# Fitting a helical minibinder to proteasome assembly chaperone 4

A tryptophan on a β strand, with leucine, phenylalanine and histidine side chains nearby, marked the binding site on the target, proteasome assembly chaperone 4 from Tremella mesenterica. The starting design was a 63-residue minibinder that laid two helices over these strands and the adjoining loops. The structures were modeled, so every binding effect described here is a prediction rather than a measurement.

Target sequence: MDDILQPQITTHHTYFPSPLPGAPSFSANLTRLKDTYFLWLGSGPPSSVANGSLENEQGEEGHTSEKKLAGEWAVAMPAIGSMPITSTALYRSTGESEPIAQRLARKFPGNQIHVSLSLAPSGSLQDPLASKALMLVEKRVAEWISNLGI

Starting binder: MSKEEKIKFALAELKELQKRHIKSFKAIQESDLSDEEKIKKVLKLIEESDEQVSGIIKKYFSN

Structure prediction before any mutation:
Amino acid sequence: MDDILQPQITTHHTYFPSPLPGAPSFSANLTRLKDTYFLWLGSGPPSSVANGSLENEQGEEGHTSEKKLAGEWAVAMPAIGSMPITSTALYRSTGESEPIAQRLARKFPGNQIHVSLSLAPSGSLQDPLASKALMLVEKRVAEWISNLGI
Amino acid sequence: MSKEEKIKFALAELKELQKRHIKSFKAIQESDLSDEEKIKKVLKLIEESDEQVSGIIKKYFSN
């Protein structure tokens, strides 16, 4: 018989305005597989809505206009019983993707977590404002994923 | 097999899988493919990894 249930893979997108004045905005894309979350998080310009300004002539195109390769990528294995969570950088271990993956794996046990960060130069982790903004946005990301109920 | 041995072997298999993933991701990222083709290949690898990790967990921790 040809009646095979297809694997359910879903894709979700959201936008986070700048969490602090002058900080970058973020776009998130979540792909849900059977036992895996794949989170892509990209930075964009500071939110024009928060400033009430339209100085960015192309800032209304919606999301970040960047279609870049991930700048860094990490995976955390599922949290299962007493087995420790293992994580590793898959590409460029520059600092934040692996800790984020590990924290999300704890929050969403039983799931493999991939985290890909695509940060613009102004949103680099060496910028304290961008680093703090990323920490705040991670909290919003976790709430967003939880609210999807997947 | 003891519970401790199951954990040990599962961790070993997961670490070996991670080594293969690092090589595959690096090859994709460093290829001449367009960004769209790279994303497509990465998503395929993640689909395969989803099944492979689930398989390792079931092998050692089912029942």

The binder's Phe25, Val42 and Ile46 gathered around that tryptophan, Trp73. Farther along, its Ile7, Leu11 and Phe61 met Met83 in a target loop, while its Asp50 faced a polar edge at target Asp35 and Thr36. A script chose the substitutions, and each variant was built from, and compared with, the best design so far.

## 1. Ile22Lys

The Ile22Lys variant was predicted to be a stronger binder than the starting design. In helix 1, isoleucine had rested against target Leu90. Lysine kept that contact and added a hydrogen bond to the backbone of target Ala89, so its hydrocarbon stem and polar tip may both have suited this strand. The substitution was kept.

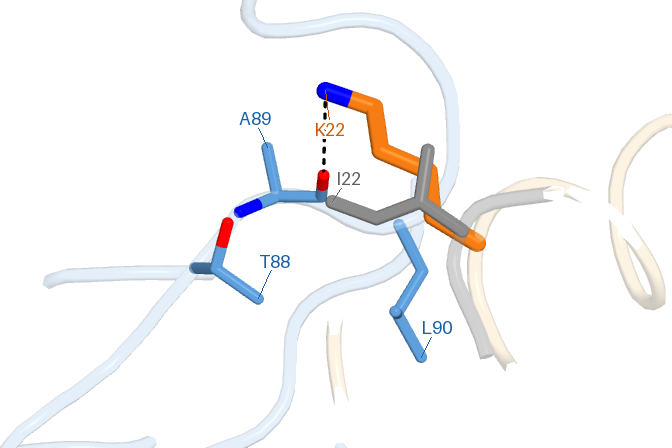
Ile22Lys, with the old side chain in gray, the new one in orange, and target Thr88, Ala89 and Leu90 in blue. Each close-up shows one of several predicted models, with close polar atoms joined by dashes; the description keeps to bonds found in a majority of the models.

## 2. Ile57Tyr

For Ile57Tyr, the computed result was tighter binding. This helix 2 isoleucine had touched Pro78 and Ile80 in a target loop. Tyrosine retained both, reached target Met83 and hydrogen-bonded to the Pro78 backbone. Its greater reach probably helped, even though binder Lys22 lost its new hydrogen bond. Tyr57 was carried forward.

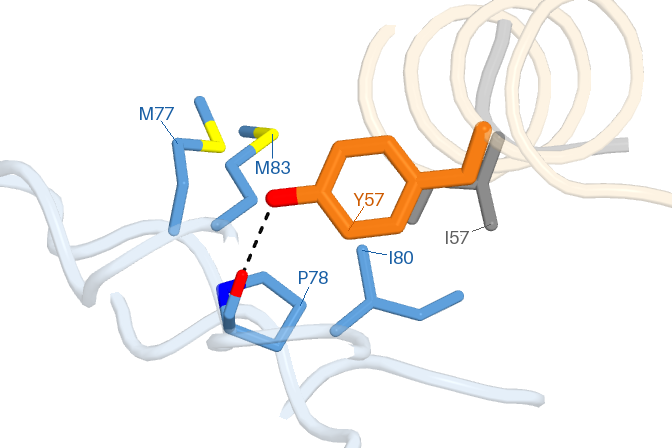
Ile57Tyr beside target Pro78, Ile80 and Met83.

## 3. Gln18Asn and Tyr57Met

Together, Gln18Asn and Tyr57Met seemed to leave predicted binding about the same. In helix 1, Asn18 exchanged glutamine's packing against target Met77 and Thr88 for a hydrogen bond to Thr88. Met57 still touched target Pro78 and Ile80, but lost Met83 and the backbone hydrogen bond. The two effects may have been small or may have canceled. Neither substitution was kept.

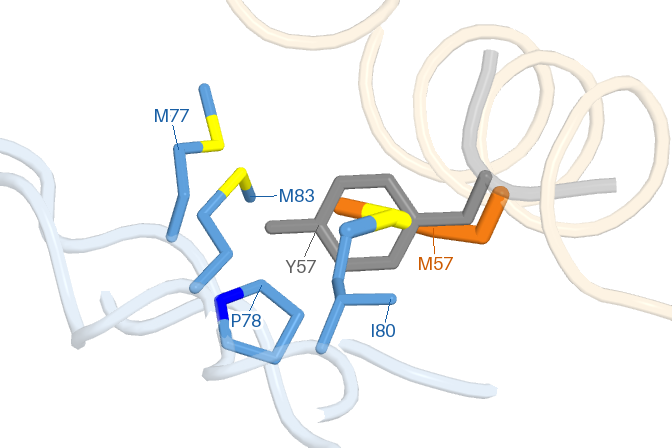
Tyr57Met beside target Pro78, Ile80 and Met83.

## 4. Lys38Ile and Tyr57Val

Against the best design so far, the variant with Lys38Ile and Tyr57Val lost heavily on predicted affinity. Position 38 in helix 2 only grazed target Leu69 with either side chain. Val57 gave up tyrosine's hold on the loop, leaving a marginal contact with target Ile80. Valine's short reach was the likelier cause, although neither substitution was tested alone. Both were dropped.

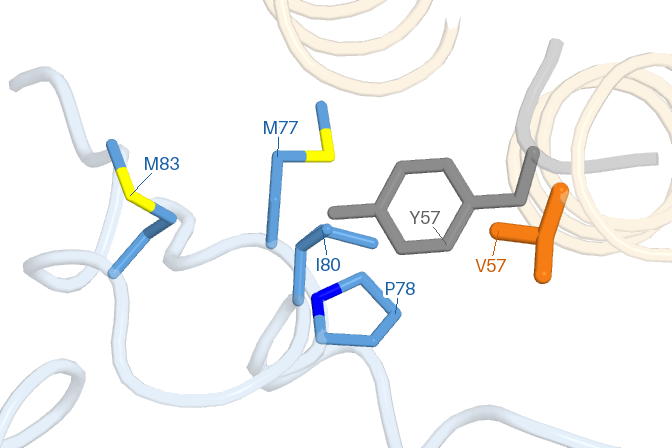
Tyr57Val beside target Pro78, Ile80 and Met83.

## 5. Asp50Tyr

The Asp50Tyr variant was modeled as a much weaker binder. Despite lying near the like charge of target Asp35, this helix 2 aspartate had hydrogen-bonded to the backbones of target Asp35 and Thr36 and to the Thr36 side chain. Tyrosine instead lay against target Lys34 and Asp35, bonding to the latter, while binder Ser49 lost a hydrogen bond to target Gln112. In this pose, the ring apparently did not repay the lost polar contacts. Asp50 stayed.

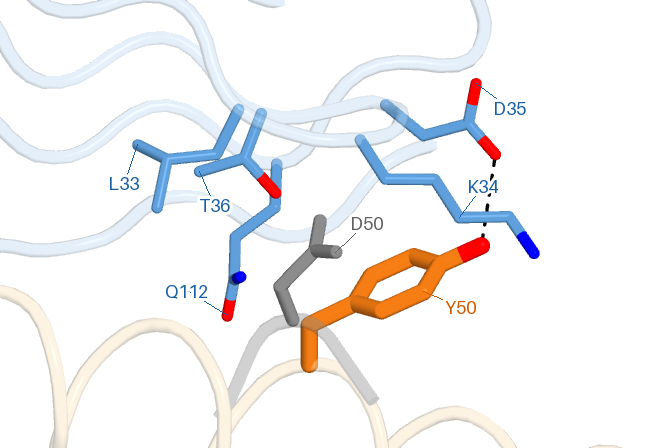
Asp50Tyr near target Lys34, Asp35, Thr36 and Gln112.

## 6. Val53Tyr

Computed binding for Val53Tyr was far weaker. Valine in helix 2 had touched target Met77, and tyrosine extended to Pro78 and Ile80 as well. However, binder Ser49 and Asp50 lost hydrogen bonds to target Gln112 and the Thr36 backbone, respectively. The bulky ring may have gained its contacts by displacing its neighbors. Val53 was retained.

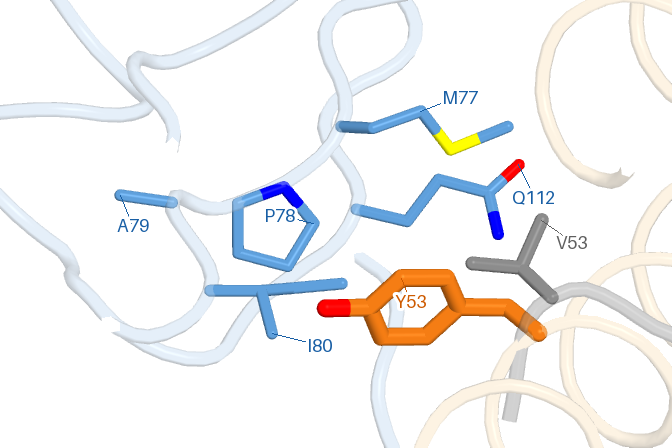
Val53Tyr near target Met77, Pro78, Ile80 and Gln112.

## 7. Ile7Phe and Asp50Tyr

Combining Ile7Phe with Asp50Tyr appeared to hurt predicted binding severely. Ile7 in helix 1 had touched target Ser82 and Met83, and binder Asp50 had held the polar edge. The variant could not be placed reliably on the target, so no new contacts were available to explain the loss. It was discarded.

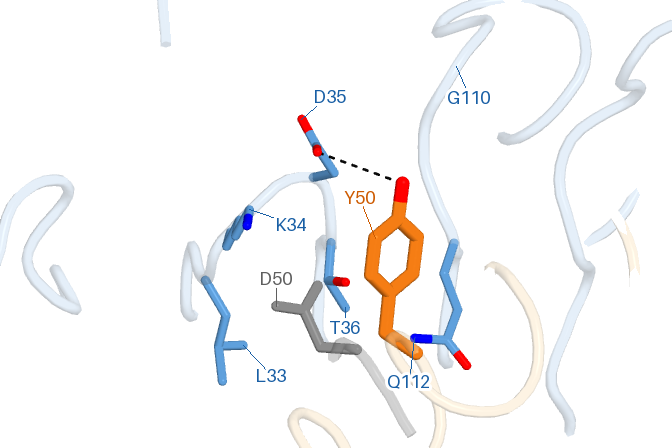
Asp50Tyr with target Leu33, Lys34, Asp35 and Thr36.

## 8. Gln29Leu and Asp50Tyr

Against the best design so far, the variant with Gln29Leu and Asp50Tyr won on predicted affinity. Gln29, near the end of helix 1, had touched target Leu69 and Tyr91 and hydrogen-bonded to the Ala70 backbone. Leucine gave up that bond but contacted all three residues and target Trp73, a plausible match for a largely nonpolar patch. Tyr50 replaced aspartate's hydrogen bonds with packing against target Asp35, Pro78 and Gln112, and binder Glu30 gained a hydrogen bond to target Tyr91.

Because Asp50Tyr alone had been strongly unfavorable in the same background, Leu29 evidently made the difference, either through its own contacts or by letting the tyrosine settle differently. Both substitutions were carried forward.

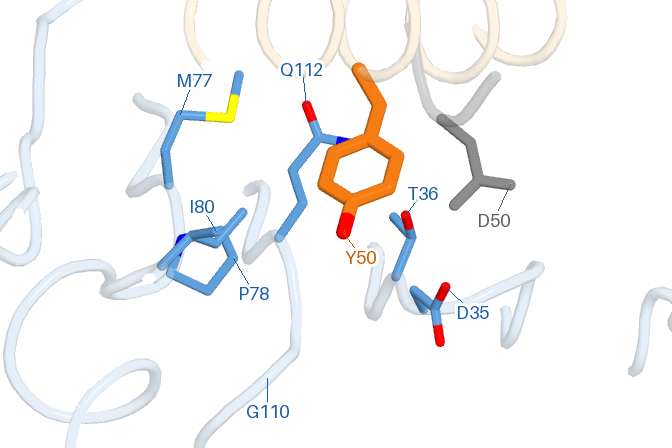
Asp50Tyr with target Asp35, Thr36, Pro78 and Gln112.

## 9. Leu14Tyr and Tyr50Asn

With Leu14Tyr and Tyr50Asn, the design was predicted to be a much weaker binder. Position 14 in helix 1 switched from target Thr86 to Met77. Asn50 traded the ring's packing for hydrogen bonds to target Thr36 and the Lys34 backbone, while binder Ala10 and Tyr57 both lost target Met83. The restored polar contacts apparently could not offset the lost packing, though the blame could not be divided. Neither substitution was kept.

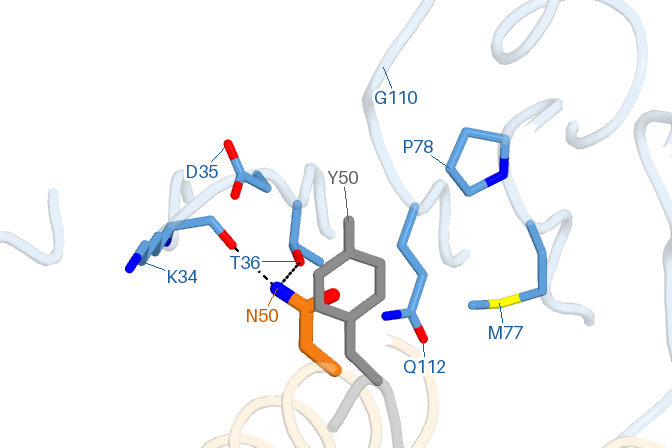
Tyr50Asn near target Lys34, Asp35, Thr36 and Pro78.

## 10. Ala10Phe

For Ala10Phe, the calculation gave weaker binding. Both side chains touched target Met83 from helix 1, so the ring found no new partner, and binder Ile7 lost target Ser82. There may have been little room for extra bulk beside this loop. Ala10 stayed.

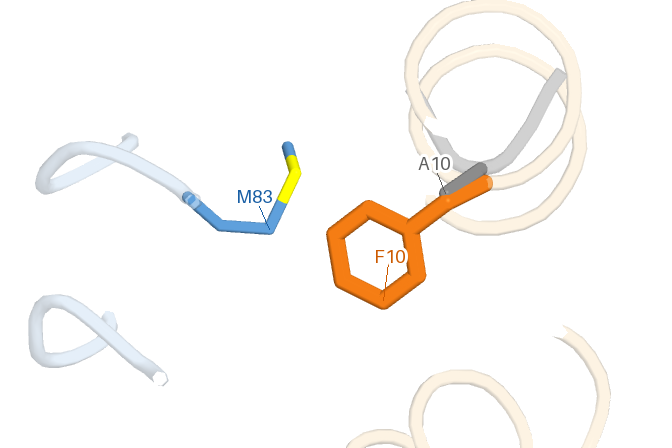
Ala10Phe beside target Met83.

## 11. Phe25Tyr and Phe61Met

Phe25Tyr with Phe61Met seemed to hurt modeled binding greatly. Tyr25 in helix 1 kept target Trp73 and Leu90 but lost His114, while Met61 in helix 2 touched target Met83 as phenylalanine had. These modest changes did not explain so large a loss, although a hydroxyl in nonpolar surroundings can be costly. Both substitutions were dropped.

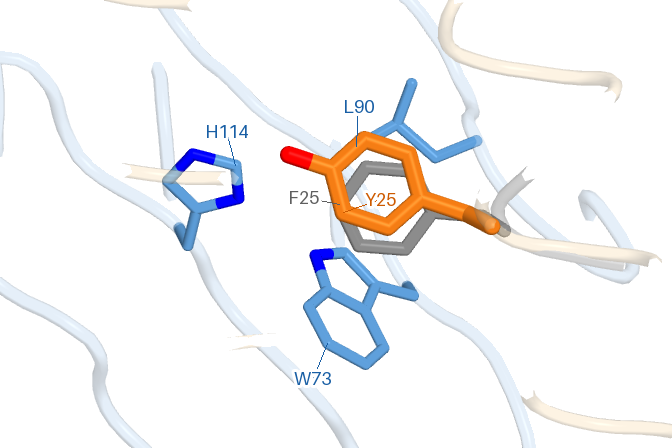
Phe25Tyr among target Trp73, Leu90 and His114.

## 12. Leu11Met and Leu14Phe

The variant with Leu11Met and Leu14Phe lost to the best design so far on predicted affinity. In helix 1, position 11 kept its contact with target Met83, and position 14 left target Thr86 to join it there. Crowding at the loop or loss of the strand contact could have been responsible. Both leucines were retained.

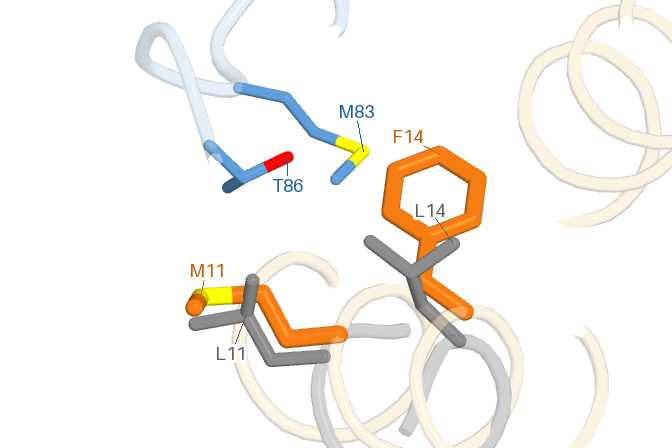
Leu11Met and Leu14Phe near target Met83 and Thr86.

## 13. Phe25Met and Asp35Glu

The design carrying Phe25Met and Asp35Glu was predicted to be a stronger binder. Met25 kept target Trp73 and Leu90 and, like tyrosine before it, lost His114, suggesting that this contact was dispensable. The binder's own Asp35, early in helix 2, had only brushed target Lys67, whereas the longer glutamate hydrogen-bonded to the backbone of target Leu69. Binder Val42 also gained Leu69. The benefit could have come from methionine's flexibility, glutamate's reach or both, and the pair was carried forward.

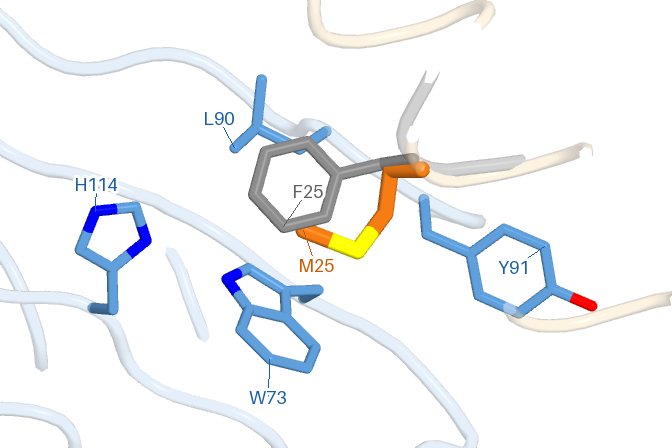
Phe25Met among target Trp73, Leu90, Tyr91 and His114.

## 14. Gln18Arg

Computed binding for Gln18Arg was essentially unaltered. Arginine kept glutamine's contact with target Thr88 and added Val75. Elsewhere, contacts were both gained and lost, with binder Leu14 moving from target Met77 to Thr86, for example. These exchanges apparently brought no net benefit, and Gln18 stayed.

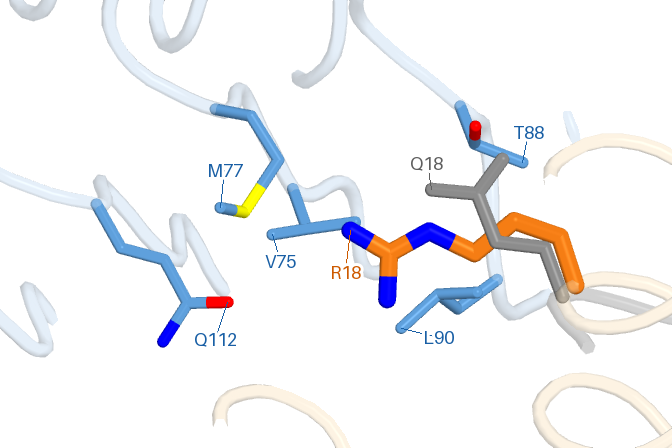
Gln18Arg near target Val75, Met77 and Thr88.

## 15. Ala10Leu and Glu35Leu

Ala10Leu with Glu35Leu appeared to hurt predicted binding. Leu10 touched only target Met83, as alanine had, and binder Ile7 lost target Ser82, just as with Ala10Phe. Leu35 replaced the hydrogen bond to target Leu69 with a nonpolar contact. Either the added bulk or the missing bond could have accounted for the decline. Neither substitution was kept.

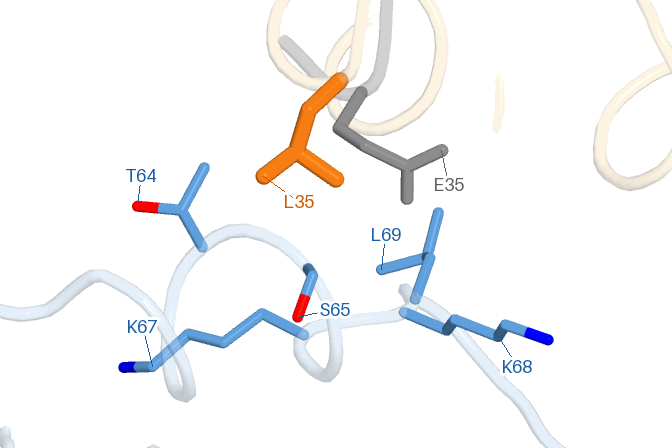
Glu35Leu beside target Lys67, Lys68 and Leu69.

## 16. Gln18Arg and Val42Gln

On predicted affinity, the variant with Gln18Arg and Val42Gln fell far behind the best design so far. Gln18 had touched target Thr88, and Val42 in helix 2 had nestled against target Leu69 and Trp73, but the variant's placement was too uncertain to assign new contacts. Since Gln18Arg alone had been neutral, the likely cause was Val42Gln, which put a polar amide at a hydrophobic position. The variant was discarded.

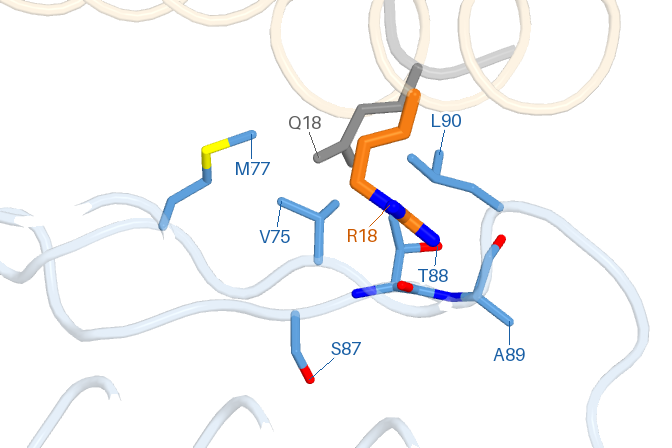
Gln18Arg, with the variant laid onto the earlier design's pose, near target Val75, Met77 and Thr88.

## 17. Ile7Phe and Gln18Asn

The variant with Ile7Phe and Gln18Asn was expected to be a weaker binder. Position 7 shifted from target Ser82 to Met83 and Pro84, while Asn18 kept glutamine's contact with target Thr88. Binder Ala10 and Leu14 lost target Met83 and Met77, respectively. The ring may have unsettled helix 1, but its effect was not isolated. Neither substitution was kept.

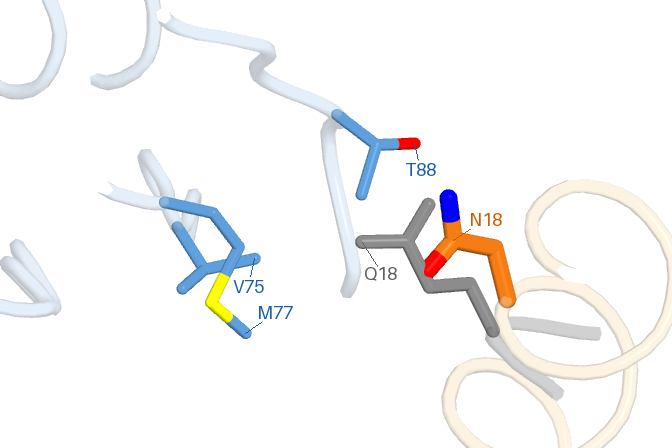
Gln18Asn near target Val75, Met77 and Thr88.

## The final design

The best design overall was variant 13, which carried Ile22Lys, Phe25Met, Gln29Leu, Asp35Glu, Asp50Tyr and Ile57Tyr. Its predicted binding was far better than that of the starting design, and its interface was modeled with confidence.

Final binder: MSKEEKIKFALAELKELQKRHKKSMKAILESDLSEEEKIKKVLKLIEESYEQVSGIYKKYFSN

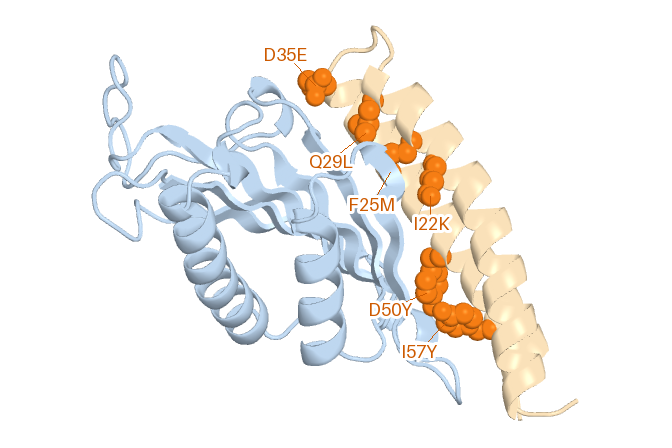
The whole final complex, with the target in pale blue, the binder in pale orange and the side chains that differ from the start as orange spheres.

## What the target wanted from a binder

The predictions favored nonpolar side chains around target Trp73, Leu69 and Leu90, supplied by binder Met25, Leu29, Val42 and Ile46. At the rim of this patch they favored long polar residues: binder Lys22 lay along target Leu90, and Glu35, introduced together with Met25, reached the backbone of target Leu69.

Along the target stretch from Met77 to Met83, the preferred binder combined a far-reaching Tyr57 with a small Ala10, a compact Val53 and hydrophobic residues at positions 7, 11, 14 and 61. Position 18 accepted arginine as readily as glutamine. Position 50 depended on context, with hydrogen-bonding aspartate preferred alongside Gln29 and tyrosine succeeding only in company with Leu29.

The predictions argued against bulky side chains at binder positions 10 and 53 and a polar one at 42. Less certainly, because the evidence came from paired substitutions, they also disfavored aromatic rings at 7 and 14, tyrosine at 25, leucine at 35 and a short side chain at 57.